How can a small protein grip a surface made partly of β-strands and partly of loops? Strand backbone offers hydrogen bonds that require precise alignment, while exposed aromatic and aliphatic side chains sit among charged groups that are costly to remove from water. This is the problem posed by a site on the RNA 2',3'-cyclic phosphodiesterase of Glaciecola sp.

Target sequence: MRLFIGLGFSHQVLGQISTYRNKALLPDSKNVAVSNFHITLCFLGSIDNNRFHQLESLHEQLSQIQMQAFSLELDKSGYWAKPKIQFIAPSVEPLALINLQHTVQSVGLDLNFPIEKRPYRPHVTLQRKVNAPSVPLFQPNITCEFNTFSLYESVSGATGVKYIKRQTYPCAN

The starting minibinder has 79 residues, arranged as three helices with loops before and between them.

Starting sequence: NSEDEILELDPEKLAGKKMKLRFTRGYRKKLAAAAAELDEGDGLTEADIENMSSAQLDEAIRKKNIRLQAQMAKNAARQ

Co-folded model of the target and the binder:
């Protein structure tokens, strides 16, 4: 089972991101499914068989995180040649986002998940398999608010990748 | 490593960026001619964009990218 921790969007914000992509970008690369739009906080990698204790420990540790709510403005468009993605991102990264990411990453490291050590670059992938960058017609201006984060499972299917939300934090009573 | 670098897709920042792009003199002339035949990017308003069809949007995106590529080719020739 492949896991990551991330931020999801409301239905309204998913629609705003989808509308931006349709108006500002060419449809000549593989579009990410609208339901899959997210901001990754931390990739955890694959869990082997008989690792349910690691998953329980992960849940316990994530449940203890006291997340500060924050607002984020997706206002930049970018291209990343190595993964061949075109994406949108914030020009200003709120301290609450950076602190959340650092805390989540530390939990993953403490539990021996295979965490890659790279500078954190919050973004929303809009298109994959982009062989050459294309400047959008206009820049995005999408405001998002966050007060939860979630554990996701990445599942490969016949119609592509689907992200299954396994748990949201903070937990309801 | 240049492939690991994030490229911000802002025309002003890209036009001034020194990139390792190889443009032949013939290709630079073709880009300059294509760009010269285009209207300015014209500062499309939200209302303009809202009223454009998908085909009109795609054409506007392509024109913007031709203008940018012509500017980048011009900048590379000055190095």
């Amino acid at each position: 089972m492949r896991l990551f921790i991330g931020l999801g969007f409301s239905h309204q914000v998913l629609g705003q991101i989808s509308t931006y992509r349709n108006k500002a970008l060419l449809p000549d690369s593989k579009n990410v499914a609208v339901s899959n739009f997210h901001i990754t906080l931390c990739f955890l990698g694959s869990i082997d068989n008989n690792r349910f204790h690691q998953l329980e420990s992960l849940h316990e540790q994530l449940s203890q995180i006291q997340m500060q709510a924050f607002s984020l403005e997706l206002d930049k468009s970018g291209y990343w040649a190595k993964p061949k993605i075109q994406f949108i991102a914030p020009s200003v990264e709120p301290l609450a986002l950076i602190n959340l990411q650092h805390t989540v990453q530390s939990v993953g490291l403490d539990l021996n998940f295979p965490i890659e050590k790279r500078p954190y670059r919050p973004h929303v992938t809009l298109q994959r398999k982009v062989n050459a960058p294309s400047v959008p017609l206009f820049q995005p201006n999408i405001t998002c608010e966050f007060n939860t984060f979630s554990l996701y499972e990445s599942v490969s299917g016949a119609t592509g990748v689907k992200y299954i939300k396994r748990q949201t934090y903070p937990c309801a009573n | 490593n240049s492939e690991d670098e994030i490229l911000e897709l802002d025309p002003e920042k890209l036009a001034g960026k020194k990139m390792k792009l190889r443009f032949t003199r013939g290709y630079r002339k073709k880009l300059a001619a294509a760009a010269a035949e285009l209207d300015e990017g014209d500062g499309l308003t939200e209302a303009d964009i809202e009223n454009m069809s998908s085909a009109q949007l795609d054409e506007a995106i392509r024109k913007k990218n031709i203008r940018l590529q012509a500017q980048m080719a011009k900048n590379a020739a000055r190095q």

All structures and effects on binding here are computed rather than measured, and may be mistaken. Substitutions always refer to the binder. Each variant is made from, and compared with, the working design, meaning the best so far.

What does Leu7Val do? In the binder's N-terminal loop, Leu7 forms a backbone-to-backbone hydrogen bond with target Tyr79 and rests against target Pro133.

Prediction: The variant scores below the starting design and cannot be placed reliably on the target. Valine keeps the backbone groups but is shorter and branches closer to the main chain, so it may reach the proline less well.

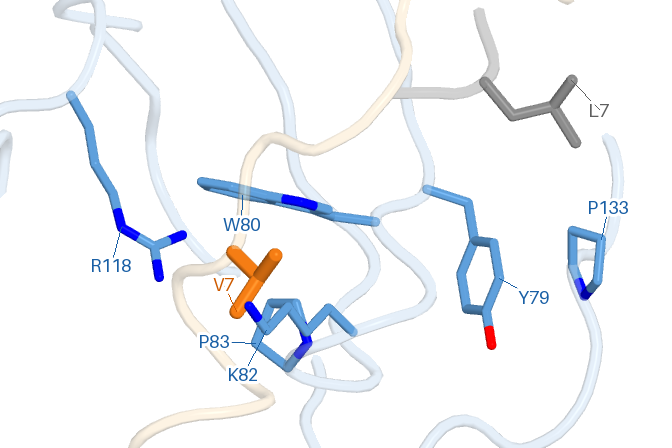
Leu7Val overlaid on the earlier pose, with the old side chain gray, the new one orange and target residues, including Tyr79 and Pro133, blue. Throughout, dashed lines are the polar contacts of just the one model drawn; only those that persist from model to model count as bonds in the text.

How does Leu7Val + Glu8Trp + Leu44Ile fare? Leu7 meets target Tyr79 and Pro133, Glu8 lies against target Lys76, and Leu44, in a later loop, touches target Leu137.

Prediction: This combination also scores below the starting design. Its position is uncertain, leaving no new contacts to interpret. Leu7Val is unfavorable alone and could account for the loss, so the other two substitutions remain unjudged.

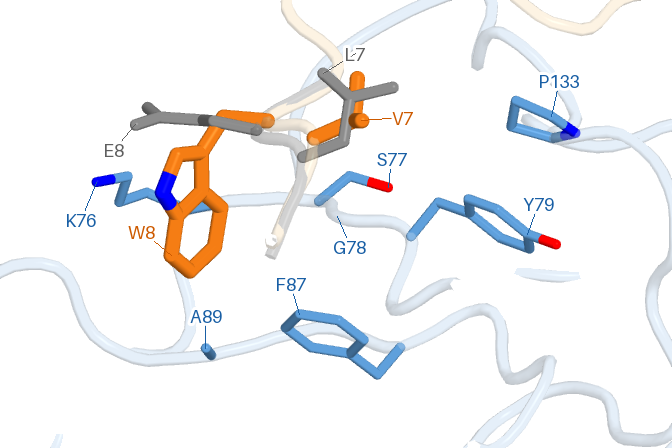
Glu8Trp and Leu7Val beside target Lys76, Tyr79, Phe87 and Pro133.

What follows from Ser2Glu + Glu8Trp + Phe23Gln? Glu8 touches target Lys76, while Ser2 in the loop and Phe23 in helix 1 have no lasting contact with the target.

Prediction: The variant scores above the starting design and becomes the working design, with all three substitutions retained. Trp8 still meets target Lys76 and adds Ser77, Gly78, Phe87 and Ala89, whereas Glu2 and Gln23 find no regular partner. Glycine has no side chain, so target Gly78 plausibly leaves room for the broad indole ring to lie across the strands. That makes Trp8 the likeliest contributor, although its effect is not isolated.

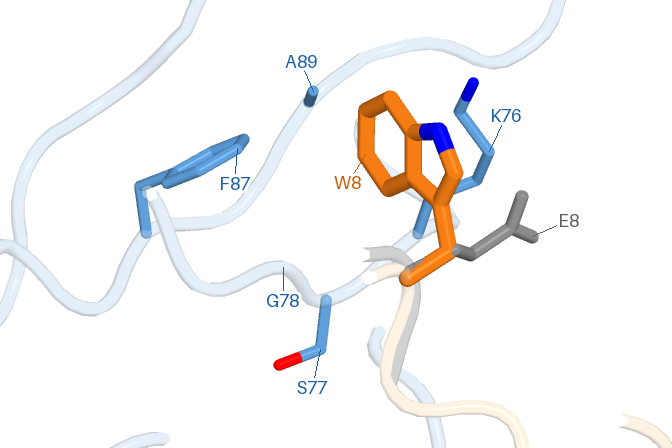
Glu8Trp with target Lys76, Ser77, Gly78, Phe87 and Ala89.

Where does Leu7Val + Thr24Leu + Met72Ile land? Leu7 still contacts target Tyr79 and Pro133. Neither Thr24 in helix 1 nor Met72 in helix 3 consistently reaches the target.

Prediction: It scores below the working design, without a dependable binding geometry. The shorter side chain at position 7 is again a suspect, though the helix substitutions may contribute.

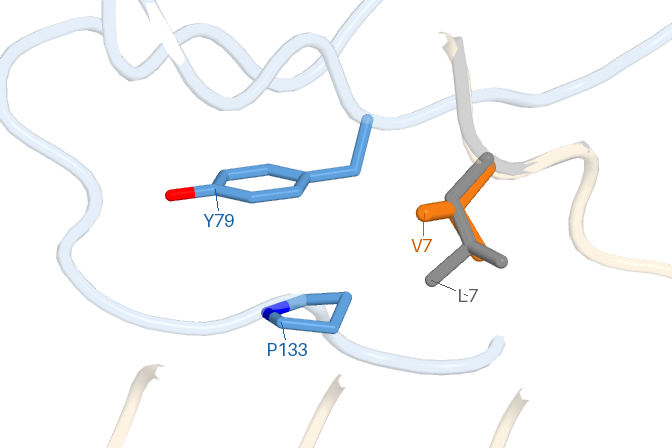
Leu7Val near target Tyr79 and Pro133.

What is the effect of Glu3Lys + Ile49Met + Lys64Arg? Loop residue Glu3 touches target Lys82 and pairs with its backbone. Ile49 in helix 2 meets target Leu137 and Phe138. Lys64 in helix 3 lies along target Val135 and Leu137, hydrogen bonding to the latter's backbone.

Prediction: The result scores below the working design, and its contacts are unresolved. Placing a positive charge beside target Lys82 could be repulsive, but that cannot be separated from the reshaping of two side chains near target Leu137.

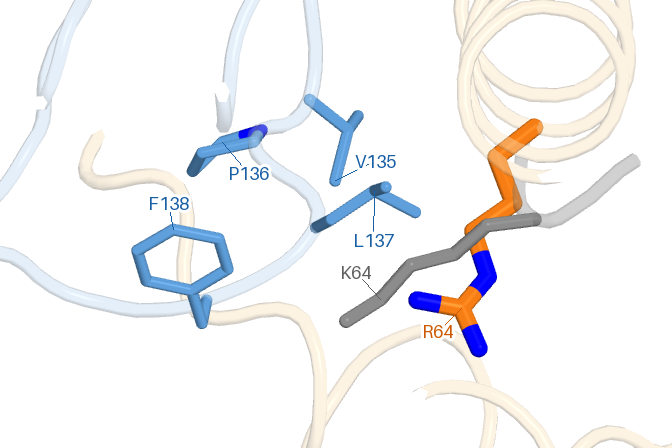
Lys64Arg beside target Val135, Pro136, Leu137 and Phe138.

How does Asp4Glu + Lys64Ala + Asn65His compare? Loop residue Asp4 hydrogen bonds through its backbone to target Trp80 and Arg121. Lys64 contacts target Val135 and Leu137, while neighboring Asn65 touches target Ser134 and Val135 and bonds to the Val135 backbone.

Prediction: It scores far below the working design, and no clear arrangement emerges. Two adjacent side chains that bond to target backbone are replaced together, which may loosen helix 3. The longer acid at position 4 could also matter.

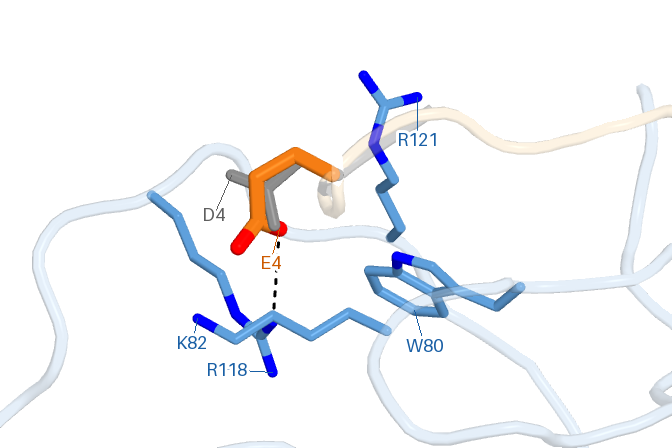
Asp4Glu with target Trp80, Lys82, Arg118 and Arg121.

What happens with Thr24Leu alone? This exchanges a small polar residue in helix 1, lacking any persistent target contact, for a larger nonpolar one.

Prediction: The single substitution scores far below the working design, with no trustworthy placement. The old contacts do not explain this. Perhaps leucine's bulk is hard to accommodate with the surrounding binder side chains as they stand.

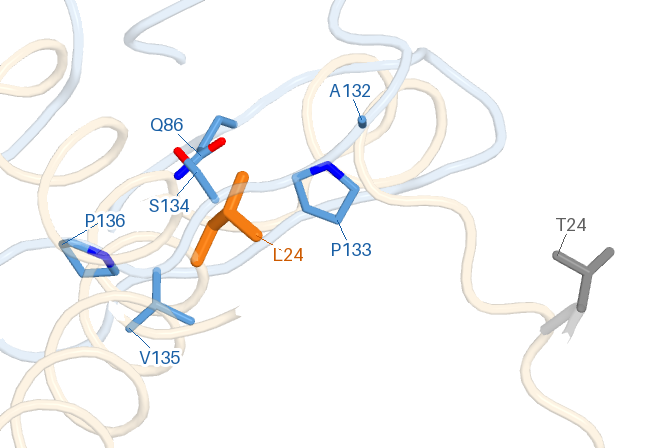
Thr24Leu overlaid on the earlier pose, near target Gln86 and Ala132 through Pro136.

What comes of Ile6Val + Leu57Trp + Lys64Gln? Loop residue Ile6 nestles against target Trp80, Phe87 and Arg121. In helix 3, Leu57 meets target Lys23, and Lys64 meets target Val135 and Leu137.

Prediction: Together they score far below the working design, and the interface is poorly defined. Valine offers the target's aromatic rings less surface, and tryptophan may crowd helix 3, but no single cause can be assigned.

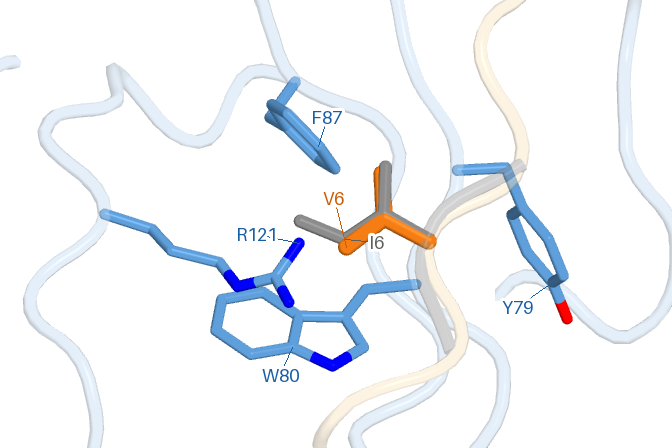
Ile6Val among target Tyr79, Trp80, Phe87 and Arg121.

How does the design respond to Met19Phe + Leu44Phe + Glu50Ala? Met19 in helix 1 has no stable target partner, Leu44 touches target Leu137, and Glu50 in helix 2 forms a salt bridge with target Lys23.

Prediction: This variant scores far below the working design and has no convincing docked position. Alanine cannot form the salt bridge, and two rigid rings may fit poorly where aliphatic chains sat.

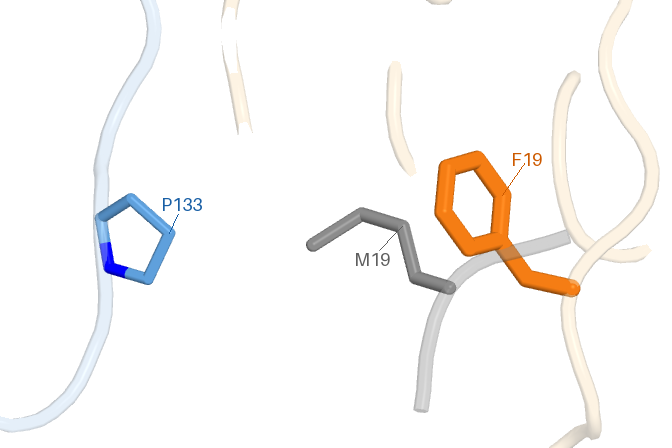
Met19Phe overlaid on the earlier pose, with target Pro133.

What about Trp8Glu + Ala55Glu + Lys64Ala? Trp8 covers the target strands around Gly78 and Phe87, Ala55 in helix 3 makes no sustained contact, and Lys64 lies against target Val135 and Leu137.

Prediction: The combination scores far below the working design, leaving the binding mode uncertain. Trading the indole for a smaller, charged group probably uncovers the strand patch, though the accompanying substitutions prevent a clean test.

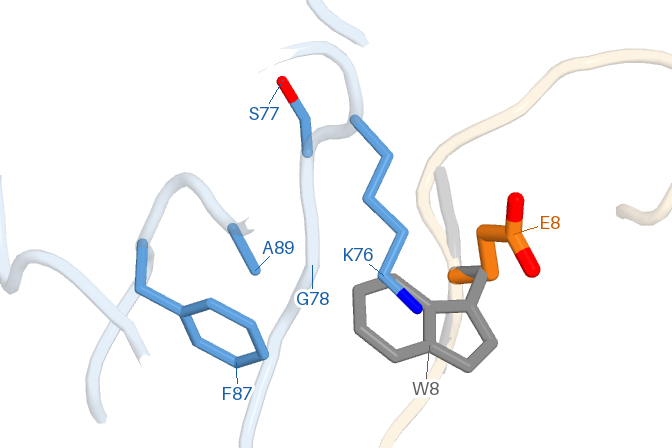
Trp8Glu with target Lys76, Ser77, Gly78, Phe87 and Ala89.

What does Asp4Asn + Glu5Asp + Leu9Val do to the N-terminal loop? The Asp4 backbone bonds to target Trp80 and Arg121, and Glu5 only grazes target Tyr79 through Ala81. Leu9 makes backbone hydrogen bonds to target Ser77 and Gln139 and sits among target Ser77, Gly78, Tyr79, Gln86 and Pro136.

Prediction: These chemically modest changes score below the working design. The new contacts cannot be established, but valine may be too short to fill the space that Leu9 occupies.

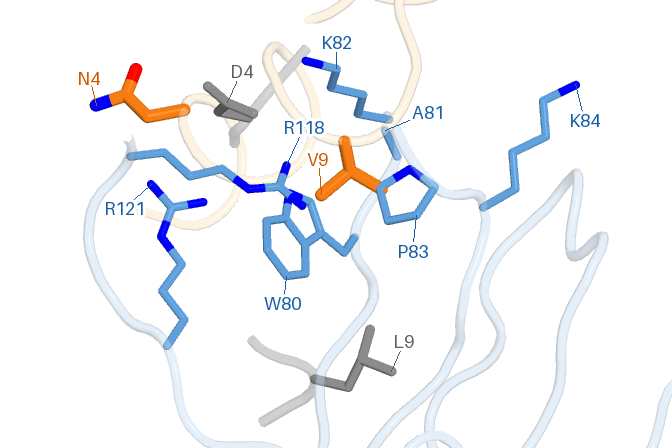
Leu9Val and Asp4Asn overlaid on the earlier pose, with target Trp80, Lys82 and Arg121 among the residues drawn.

Where does Trp8Glu + Glu12Asn + Lys64Ala stand? Trp8 spans the target patch around Gly78, loop residue Glu12 has no regular target contact, and Lys64 meets target Val135 and Leu137.

Prediction: It scores far below the working design, with no settled orientation. Trp8Glu and Lys64Ala have now appeared together in two large losses, which casts suspicion on the pair without distinguishing between them.

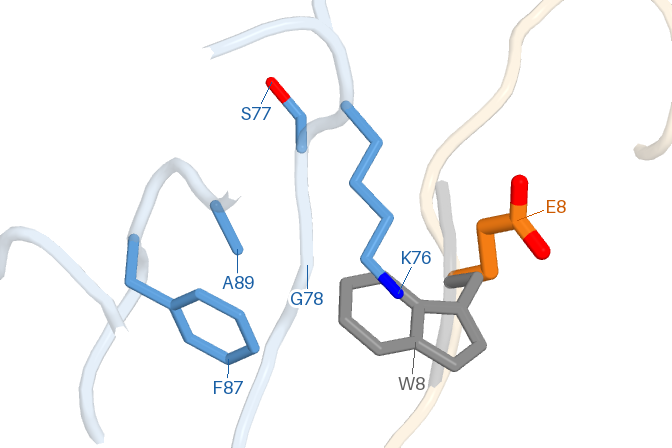
Trp8Glu beside target Lys76 through Gly78, Phe87 and Ala89.

What results from Thr24Leu + Ala36Gly + Lys64Ala? Thr24 in helix 1 and Ala36 in the following loop lack lasting target contacts. Lys64 touches target Val135 and Leu137 and bonds to the Leu137 backbone.

Prediction: This variant scores above the working design and replaces it, carrying all three substitutions forward. The binder shifts on the target. Leu24 now touches target Leu137, while Ala64 and Gly36 have no consistent partner. Binder Pro11 gains contact with target Pro136, Leu137 and Phe138. In exchange, Glu3 loses its packing against target Lys82, and Leu9 against target Ser77 and Tyr79.

Since Thr24Leu alone is strongly unfavorable, its effect depends on its companions. Trimming Lys64 may free room for leucine beside target Leu137, and glycine's flexibility may help the helices adjust.

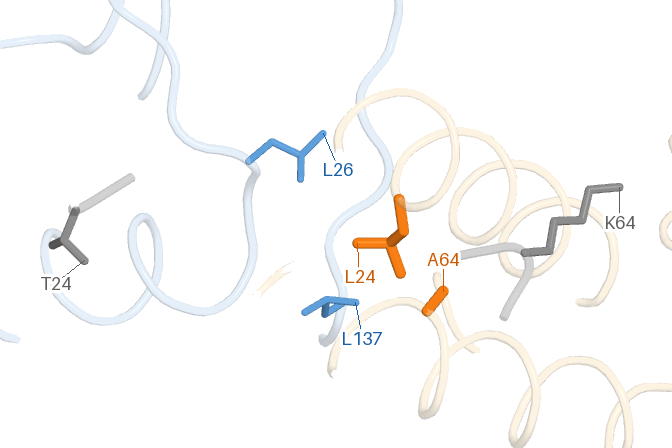
Lys64Ala and Thr24Leu near target Leu26 and Leu137, with the old binder overlaid on the new pose.

How does Asp4Gln + Leu7His + Leu9Ile perform? The Asp4 backbone now bonds to target Trp80, and Leu7 meets target Tyr79 and Pro133. Leu9 bonds to target Ser77 and Gln139 while touching target Gly78, Pro133, Val135 and Pro136.

Prediction: It scores below the new working design. His7 preserves the leucine's interactions and adds packing against target Tyr79, but Gln4 disengages, and Ile9 retains only target Val135, losing both hydrogen bonds. Isoleucine's branch next to the backbone may pull this stretch out of alignment, suggesting how side-chain shape can govern main-chain bonding.

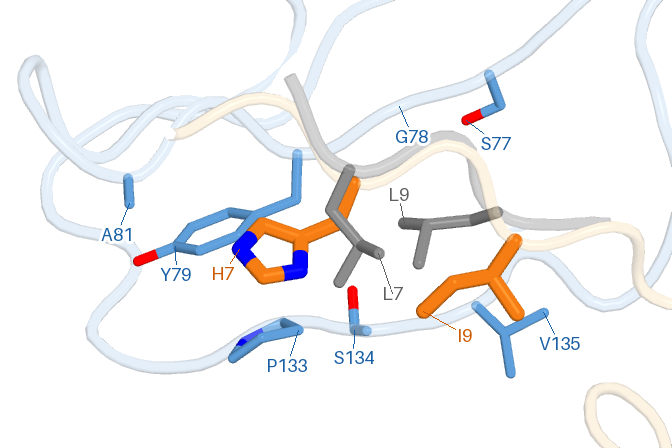
Leu9Ile and Leu7His with target Ser77, Tyr79, Pro133 and Val135.

What changes with Glu3Ile + Leu7Ile + Pro11Tyr? Glu3 and Leu7 pair with the backbones of target Lys82 and Tyr79, respectively, and Leu7 also touches target Pro133. Further along the loop, Pro11 rests against target Pro136 through Gln139.

Prediction: The trio scores far below the working design and yields no reliable complex. Tyrosine removes proline's backbone constraint and adds considerable bulk, while isoleucine, like valine, puts a β-branch at position 7. Either could disturb the loop.

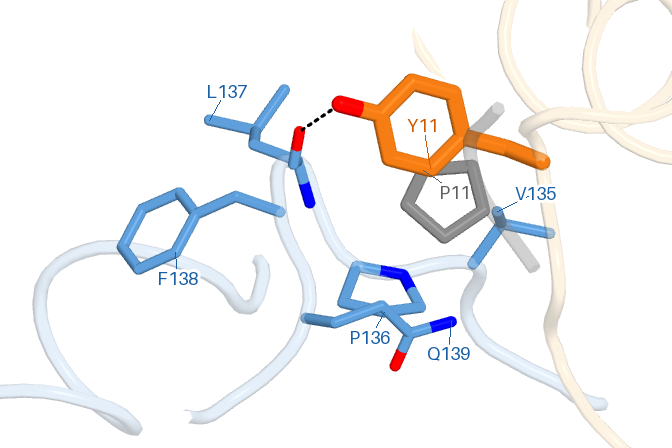
Pro11Tyr beside target Val135 through Gln139.

How does Glu3Asp + Leu7Val + Leu9Lys turn out? These loop residues pair with the backbones of target Lys82, Tyr79 and Ser77, respectively. Both leucines touch target Pro133, and Leu9 also meets target Gly78, Val135 and Pro136.

Prediction: It scores far below the working design, and where it sits is unclear. Besides including the unfavorable Leu7Val, it brings a charge to largely nonpolar surroundings, where shedding water would probably be costly.

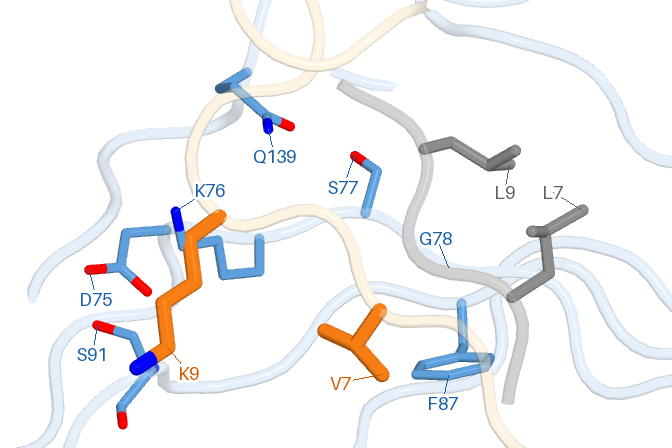
Leu9Lys and Leu7Val overlaid on the earlier pose, near target Ser77, Gly78, Phe87 and Gln139.

What is the outcome of Leu9Gln + Met19Leu + Asn65Gln? Leu9 lies between target Gly78 and the loop containing Pro133. Met19 in helix 1 now touches target Val135, while Asn65 in helix 3 just brushes target Leu137.

Prediction: The variant scores far below the working design, with its contacts undetermined. Glutamine's amide may lack hydrogen-bond partners in the space Leu9 fills. Every replacement of Leu9 so far accompanies a loss, although always alongside other substitutions.

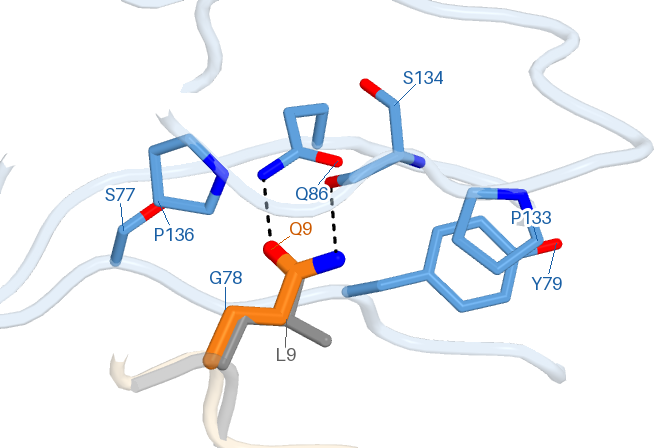
Leu9Gln among target Ser77, Gly78, Tyr79, Pro133 and Pro136.

What does Lys20Leu do? Lys20, in helix 1, lies against target Val135 and Leu137.

Prediction: This substitution scores far above the working design and is kept. Leu20 touches the same two target residues, so the likely explanation is a better chemical match. Lysine offers a hydrocarbon chain tipped with a charge that needs water, whereas leucine can cover these nonpolar side chains without that cost. Because it is made alone, the substitution earns the credit.

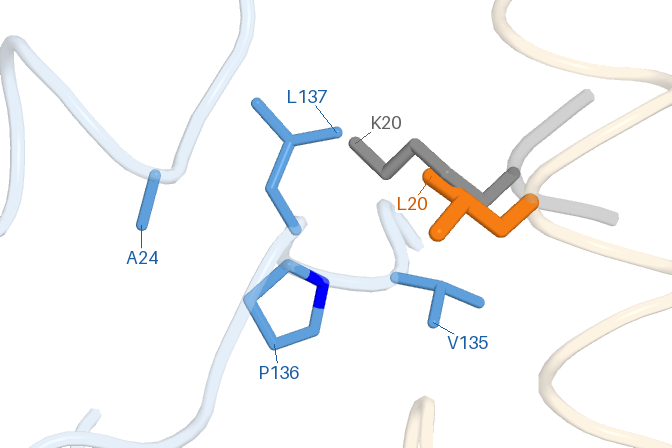
Lys20Leu with target Ala24, Val135, Pro136 and Leu137.

The best design overall is Ser2Glu + Glu8Trp + Lys20Leu + Phe23Gln + Thr24Leu + Ala36Gly + Lys64Ala. It scores far above the starting design, and its interface is predicted with confidence.

Final sequence: NEEDEILWLDPEKLAGKKMLLRQLRGYRKKLAAAAGELDEGDGLTEADIENMSSAQLDEAIRKANIRLQAQMAKNAARQ

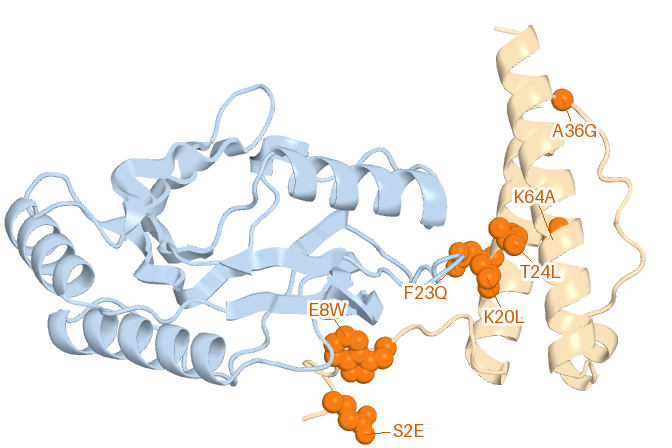
The whole final complex, with the target pale blue, the binder pale orange and side chains that differ from the start as orange spheres.

The predictions favor a binder that lays an extended loop along the target's strands, pairing the backbones of Leu7 and Leu9 with target Tyr79 and Ser77. Its side chains are nonpolar and specifically shaped: Ile6 against target Trp80 and Phe87, a broad Trp8 over target Gly78, leucines at 7 and 9, and a compact Pro11 against target Val135 through Gln139.

They also favor hydrophobic cover for the target loop around Val135 and Leu137, supplied by binder Met19 and especially Leu20. Nearby, binder Gln23 hydrogen bonds to target Ser134 and the Val135 backbone, Asn65 touches target Leu137, and Tyr27 and Met72 meet target Pro27. Binder Leu24 is no longer among the final contacts.

The predictions argue most directly against valine at binder position 7, lysine at 20, and Thr24Leu without its accompanying substitutions. On the less direct evidence of combined changes, they also disfavor glutamate at 8 and β-branched, polar or charged side chains at 9.